# Shaping a nanobody to a helical surface of FliS

A binder for this site on the flagellar biosynthesis protein FliS, from an unclassified member of the Paracoccaceae, had to reconcile different chemistries. Aliphatic and aromatic side chains on the helices lay among acidic and polar ones, so the problem was to cover the hydrocarbon without depriving polar groups of partners. All structures and binding outcomes described here were computed rather than measured.

Target sequence: MKNKFAALHYKKTEKIDVPSSDDAQSILIKCYDELLKSIKSFQDNIVPNTDNLRKKSNSFSKALTIIYTLQSSIDFEKDLNIAKNLFQIYEFTRMALINEFKSCHVEKSLLAASALQEIRDTWRQIS

Starting nanobody: QVQLQESGGGLVQTGGSLRLSCKASGRSFSFYAMAWSRQAPGKQREFVASISAAGTNTYYSGSVKGRFTVSRDNAKETVYLQMNDLKPEDSAVYYCAAGFAAAGGRLFGGTVYWGRGTQVTVSS

Predicted starting complex, target first:
């Protein structure tokens, strides 16, 4: 887990936003899978209690870290329309998580997760 | 940028069928989720159906579920709407739309691209 995130984080100076190789596809799909798992864990622990405060906070922080990595990997010079679309979906996800962390109520992150899953499925199809 | 052109509209009797097509031109059709919306005179545009970029997920409004089917052919860069058991209330201009992703009947992406529309008229 930590080594795979460190490897992706270490590679953030490379632009890996759309699968251009098998390696890029594998990295992106794993990143989306981990993001979706973190969002699910956050949602499952949305109402705080003494047993889940750490789970909610850790899942939230992990999801935000993954979103930052994805946003930093966008290549705005290669295809501006795709880059803008990816950025907006990641930003929608980020804002949904921040708002729901405060409100303790799952709402737009359900839509965000569905959209991210669709993009992941598209990445699998393109290779 | 994506340009969209709908076709297949026309006049049909209640209970009849039509198949709409939306031909896309431009880059990266396979990255885009596609949707059909419709607008009757004096009404707001309403969601009809959508299909994910991969073609694996479809969504329908309650008013058309069971009667309409959305599909796509990425090799032909075309999305389809098969409309069966048509009713007078289905009469509208039908629009094709493209967005980067779809969820819950909603298209996501910075820019949603729209076609010019095709008229469907269902007579009594």
């Amino acid at each position: 887990m930590k080594n795979k995130f460190a490897a992706l984080h270490y590679k953030k100076t490379e632009k890996i936003d759309v699968p251009s190789s098998d390696d890029a596809q594998s990295i992106l799909i794993k990143c989306y899978d981990e993001l979706l798992k973190s969002i699910k864990s956050f949602q499952d622990n949305i109402v705080p209690n003494t047993d889940n405060l750490r789970k909610k906070s850790n899942s939230f922080s992990k999801a935000l870290t993954i979103i930052y990595t994805l946003q930093s990997s966008i290549d705005f010079e290669k295809d501006l329309n795709i880059a803008k679309n990816l950025f907006q979906i990641y930003e929608f996800t980020r804002m949904a998580l921040i708002n729901e962390f405060k409100s303790c109520h799952v709402e737009k992150s359900l839509l965000a997760a569905s959209a991210l899953q669709e993009i992941r499925d598209t990445w699998r199809q393109i290779s | 940028q994506v340009q969209l052109q709908e076709s297949g509209g026309g006049l049909v009797q209640t209970g009849g069928s039509l198949r709409l097509s939306c031909k896309a031109s431009g880059r990266s059709f396979s990255f885009y989720a596609m949707a059909w919306s419709r607008q009757a005179p004096g009404k707001q545009r309403e969601f009809v159906a959508s299909i994910s970029a991969a073609g694996t997920n479809t969504y329908y409004s309650g008013s058309v579920k069971g009667r309409f089917t959305v599909s796509r052919d990425n090799a032909k860069e075309t999305v389809y709407l098969q409309m069966n058991d048509l009713k007078p209330e289905d009469s509208a201009v039908y629009y094709c739309a493209a967005g980067f992703a779809a969820a819950g009947g909603r298209l996501f992406g910075g820019t949603v691209y729209w076609g010019r529309g095709t008229q469907v008229t269902v007579s009594s």

Residues are numbered sequentially along each chain, not by an antibody scheme. In the starting model, the nanobody's CDR3 placed Phe100 against target Ile82, Asn85, Leu86, Ile89, Ile119 and Trp123, and Phe108 against target Ile89, Phe92, Leu111 and Ala115. CDR1 and CDR2 made further contacts. Each design was made from, and compared with, the current lead, initially this starting nanobody.

## 1. A103R

The CDR3 mutation A103R underperformed the starting nanobody in silico. Binder Ala103 had rested against target Ser114, whereas the arginine variant could not be placed reliably on FliS. A long, charged side chain may have been hard to accommodate so near the helix.

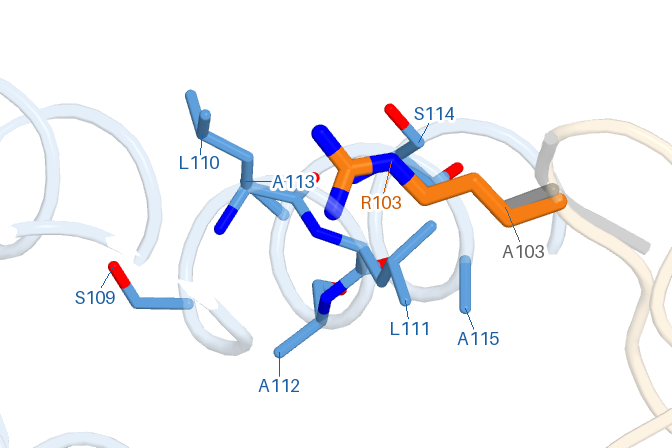
A103R overlaid on the earlier pose near target Ser114, with the old side chain gray, the new one orange and target residues blue. Each close-up shows one of several predicted models, with close polar atoms joined by dashes; a bond that most other predictions lack is treated as absent in the text.

## 2. A101D

A101D, also in CDR3, was inferior by the score. Binder Ala101 had contacted target Ala115 and Ile119, and with aspartate the binding mode became uncertain. A carboxylate would probably have lost water on this nonpolar patch without gaining a partner.

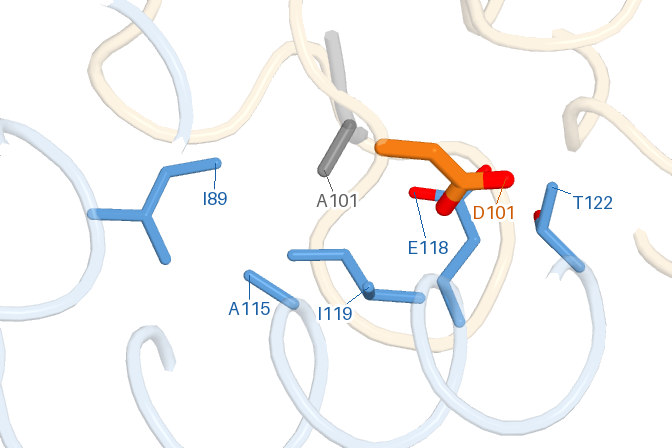
A101D overlaid on the earlier pose, beside target Ala115, Glu118 and Ile119.

## 3. A53G

In CDR2, A53G outperformed the starting nanobody in silico. Binder Ala53 had leaned on target Thr122, while glycine only grazed Thr122 and Gln125. CDR1 adjusted as well: Ser28 reached target Ile82, Ser30 formed a backbone hydrogen bond with target Thr122, and Phe31 gained that threonine while leaving target Val18. Removing the methyl group may have let the neighboring loop settle closer. This design became the current lead.

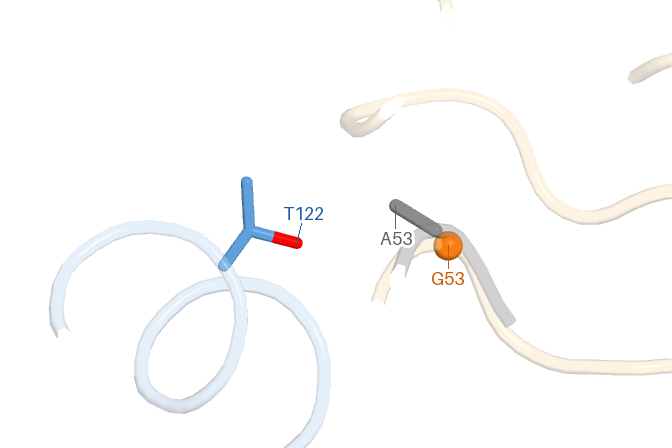
A53G beside target Thr122.

## 4. N57S, A101S and A102G

Together, N57S, A101S and A102G were expected to hurt binding greatly, and no dependable complex emerged. In the current lead, binder Asn57 had brushed target Glu118, Ala101 had contacted target Ala115, and Ala102 had made a backbone hydrogen bond to target Glu118. Added polarity at 101 or flexibility at 102 could have disturbed CDR3, but the effects were not separable.

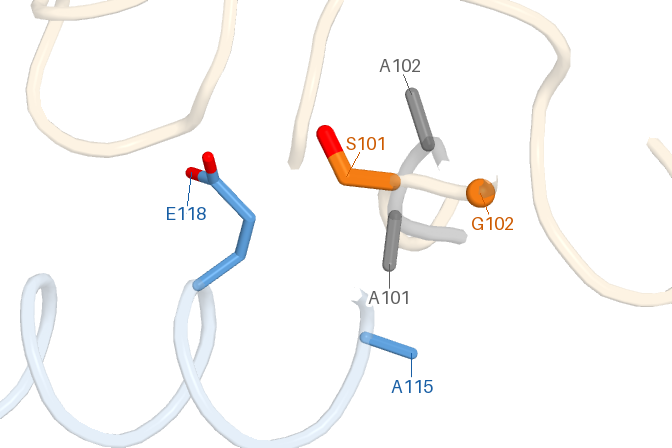
A101S and A102G with target Ala115 and Glu118.

## 5. F31R

The CDR1 mutation F31R was far superior by the score. Binder Phe31 had lain against target Ile82, Thr122, Trp123 and Ile126, whereas arginine only skimmed Thr122 and Ile126. The pose shifted, bringing binder Phe100 onto target Val18 and Trp123, and Ala101 onto target Glu118. Binder Ser28 lost its contact with target Ile82 and a hydrogen bond to Asp79, and Ser30 lost its bond to target Thr122.

The gain therefore seemed to come from reseating CDR3 more than from arginine's own contacts. The current lead now carried A53G and F31R.

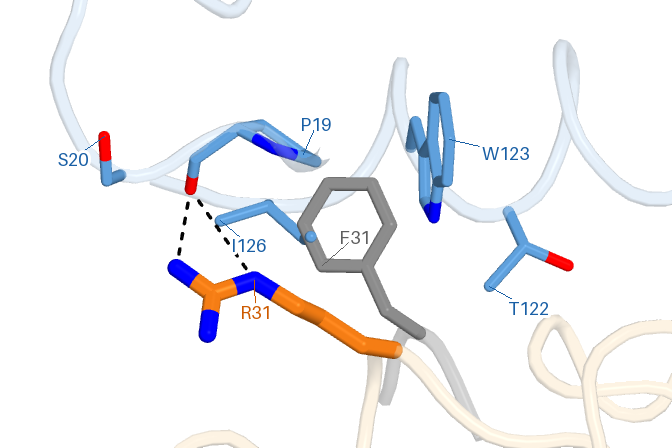
F31R near target Thr122, Trp123 and Ile126, with the old binder overlaid on the new pose.

## 6. A102Q

A102Q underperformed the current lead by a wide margin in silico. Binder Gln102 kept the backbone hydrogen bond to target Glu118 and added packing against it, but neighboring Ala103 lost its own backbone bond to that glutamate. New contacts, from binder Ala103 to target Leu111 and from the Gly110 backbone to target Asn85, evidently did not compensate. The longer side chain may have displaced the loop.

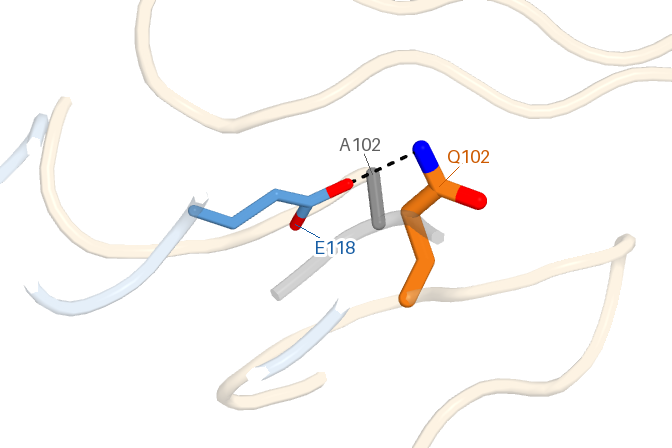
A102Q beside target Glu118.

## 7. S52G

By the score, the CDR2 mutation S52G was markedly inferior. Binder Ser52 had sat against target Glu118, and the glycine variant had no well-defined placement. Deleting this small polar side chain may have removed support for the glutamate or loosened CDR2.

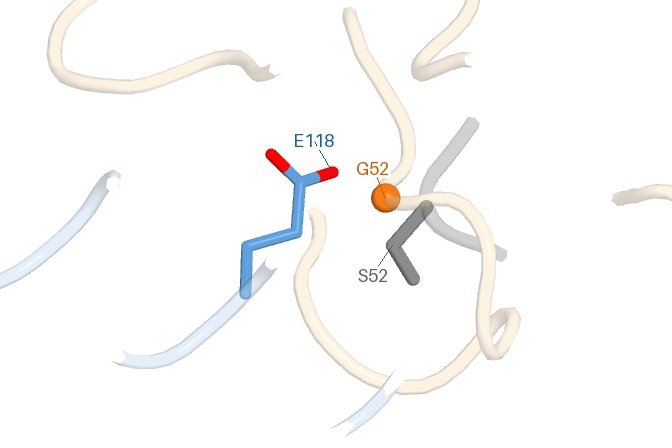
S52G beside target Glu118.

## 8. F100I

F100I was expected to hurt binding severely. Binder Ile100 retained target Ile82, Asn85, Leu86, Ile89 and Ile119, but lacked the phenyl ring's contacts with Val18 and Trp123. Binder Ala101 also left target Glu118, and Val112 left target Ile82, although Tyr32 gained Ile82 and the Gly110 backbone bonded to target Asn85. Hydrophobicity alone appeared insufficient without the ring's reach and flat shape.

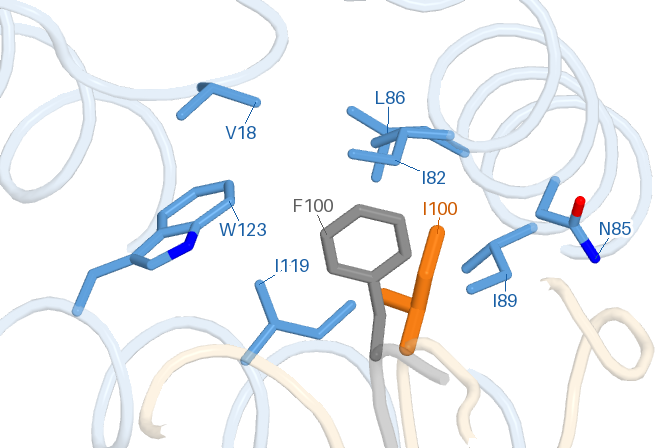
F100I among target Val18, Ile82, Asn85, Leu86, Ile89, Ile119 and Trp123.

## 9. R31G, F108L and G110E

The design combining R31G, F108L and G110E greatly underperformed in silico, and its position on FliS was unresolved. Binder Phe108 had covered target Ile89, Phe92, Leu111 and Ala115, while Arg31 had lightly touched target Thr122 and Ile126, and Gly110 target Asn85. Losing aromatic surface was a plausible cause, but so were the added charge and the CDR1 change.

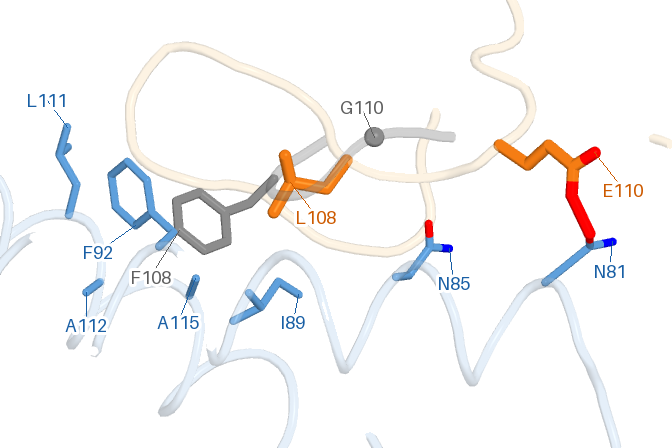
F108L and G110E near target Asn85, Ile89, Phe92, Leu111 and Ala115.

## 10. Y59R

Y59R in CDR2 proved far inferior by the score. Binder Tyr59 had made only glancing contact with target Glu118. Although arginine could in principle pair with glutamate, no credible complex was obtained. The slight original contact did not explain so large an effect.

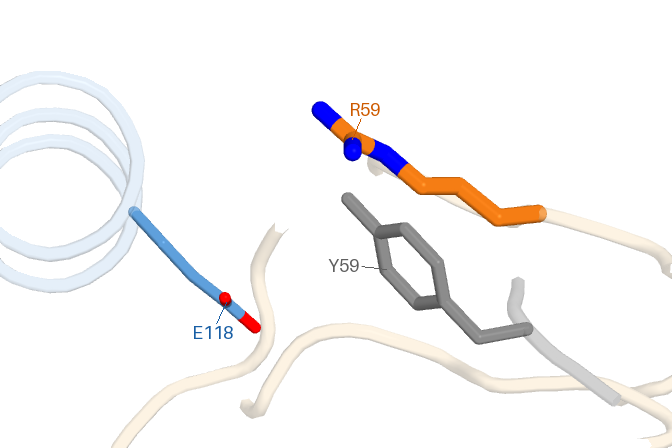
Y59R near target Glu118.

## 11. Y113R

The CDR3 mutation Y113R was expected to hurt binding substantially. Binder Tyr113 had hydrogen-bonded to target Asp79, and the arginine variant could not be positioned with confidence. The rigid tyrosine may have supplied a geometry that a flexible cation could not, despite its complementary charge.

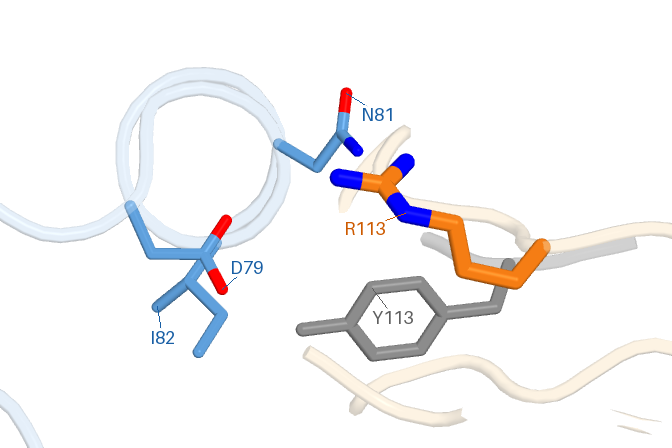
Y113R overlaid on the earlier pose, near target Asp79, Asn81 and Ile82.

## 12. S52Y, F100I and T111L

With S52Y, F100I and T111L, the nanobody underperformed heavily in silico and lacked a settled binding mode. Binder Ser52 had contacted target Glu118, Phe100 had occupied the hydrophobic patch around target Leu86, and Thr111 had grazed target Asn85. F100I had already been costly alone, so the other mutations could not be judged individually.

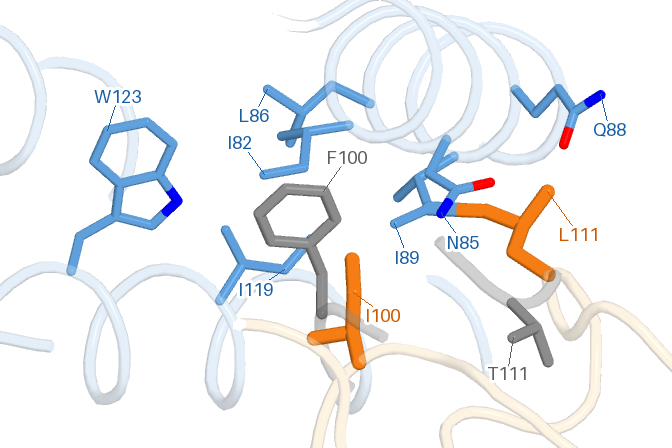
F100I and T111L near target Ile82, Asn85, Leu86, Ile89 and Trp123.

## 13. R31F, F100L and A102L

R31F, F100L and A102L gave a design that was much inferior by the score. The restored binder Phe31 contacted target Thr122, Trp123 and Ile126, but Leu100 lacked phenylalanine's contacts with target Val18, Ile119 and Trp123. Binder Leu102 kept its backbone bond to target Glu118 and pressed against that residue, while Ala103 lost target Ser114, Ala115 and its own Glu118 bond. Binder Ala103 gained target Leu111, and the Gly109 backbone bonded to target Asn85. The pattern echoed F100I and A102Q without isolating a cause.

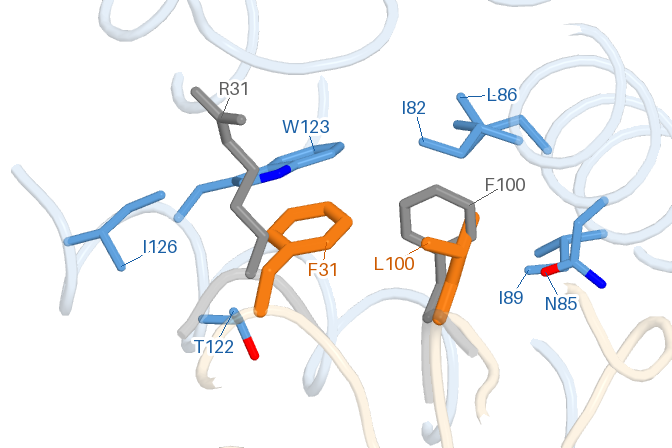
F100L and R31F with target Ile82, Leu86, Ile89, Thr122, Trp123 and Ile126.

## 14. A102W

A102W was expected to hurt binding considerably. Binder Ala102 had offered its backbone to target Glu118, whereas tryptophan left the complex poorly defined. As with glutamine, extra bulk probably disturbed the loop's close approach.

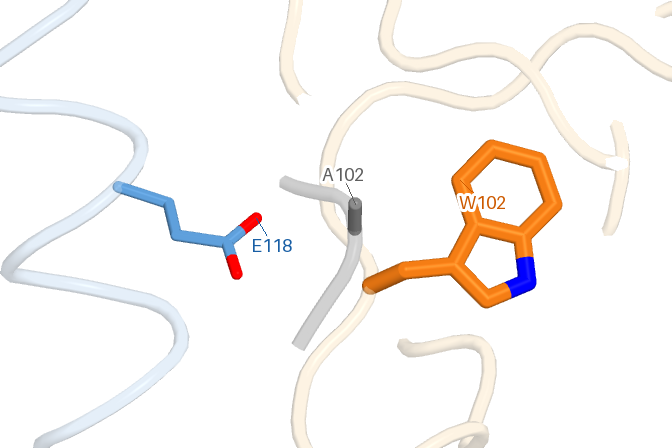
A102W beside target Glu118.

## 15. G53Q, A103N and T111Y

In silico, the combination of G53Q, A103N and T111Y underperformed sharply, yielding no trustworthy arrangement. Binder Gly53 had skimmed target Glu118 and Thr122, and Thr111 target Asn85. Binder Ala103 had contacted target Ser114 and Ala115 while bonding through its backbone to Glu118. Every mutation added bulk near the helices, suggesting crowding, though its source remained unknown.

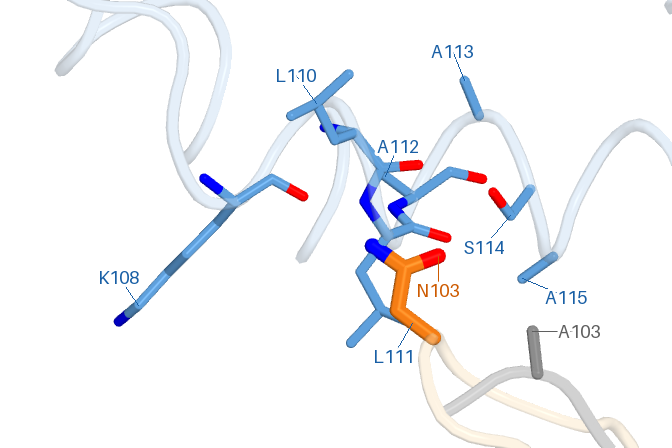
A103N overlaid on the earlier pose, near target Ser114 and Ala115.

## 16. A101D

Revisited in the current lead, A101D was far inferior by the score, again without a reliable placement. Binder Ala101 now contacted target Glu118 as well as Ala115 and Ile119. Repulsion from the glutamate may have compounded the cost of burying a carboxylate.

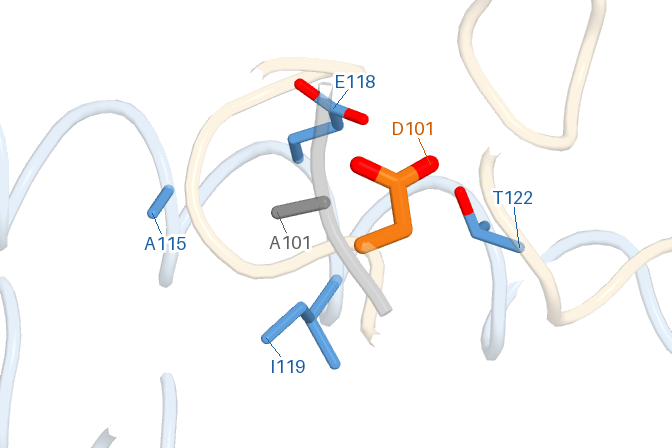
A101D overlaid on the earlier pose, among target Ala115, Glu118, Ile119 and Thr122.

## 17. S30I, T56S and N57S

S30I, T56S and N57S together outperformed the current lead in silico. Binder Ser30 had only brushed target Ile126, whereas isoleucine nestled against target Val18, Pro19 and Trp123. Binder Phe29 gained target Ser20, and Phe100 relinquished target Val18. Binder positions 56 and 57 made no persistent target contact before or after. The new hydrophobic packing in CDR1 was a plausible explanation, although S30I was not tested alone. All of these mutations were retained.

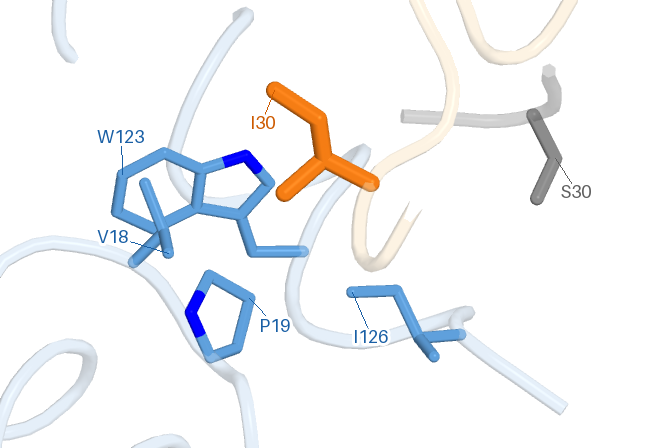
S30I with target Val18, Pro19, Trp123 and Ile126, with the old binder overlaid on the new pose.

## What the predictions favor on FliS

The best design overall carried S30I, F31R, A53G, T56S and N57S. It was far superior to the starting nanobody by the score, and its interface was predicted with confidence.

Final nanobody: QVQLQESGGGLVQTGGSLRLSCKASGRSFIRYAMAWSRQAPGKQREFVASISGAGSSTYYSGSVKGRFTVSRDNAKETVYLQMNDLKPEDSAVYYCAAGFAAAGGRLFGGTVYWGRGTQVTVSS

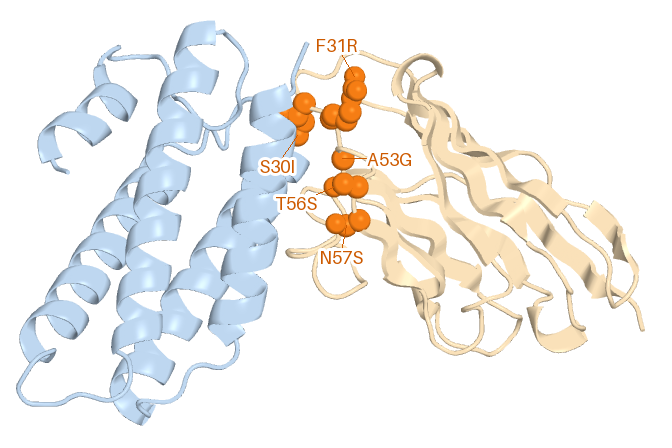
The final complex, with the target pale blue, the binder pale orange and side chains that differ from the start as orange spheres.

The predictions favored a CDR3 with aromatic anchors around small residues. Binder Phe100 spanned target Ile82, Leu86, Ile89, Ile119 and Trp123, and Phe108 covered the patch around target Phe92 and Leu111, although its importance was never isolated. Alanines at binder positions 101 to 103 lay close to the helix bearing target Ala115, with the backbone at 102 and 103 bonding to target Glu118. Binder Ser52 was favored beside that glutamate, and Tyr113 as the partner of target Asp79. Binder Val112 and the Thr111 backbone completed the contact around target Asn85.

Outside CDR3, the models preferred glycine to alanine at binder position 53, arginine to phenylalanine at 31 and, less certainly, a hydrophobic side chain at 30 facing target Val18, Pro19 and Trp123. They argued against an aliphatic residue at binder position 100, an acid at 101, added bulk at 102 or 103, and replacing Tyr59 or Tyr113 with arginine merely because a target carboxylate lay nearby.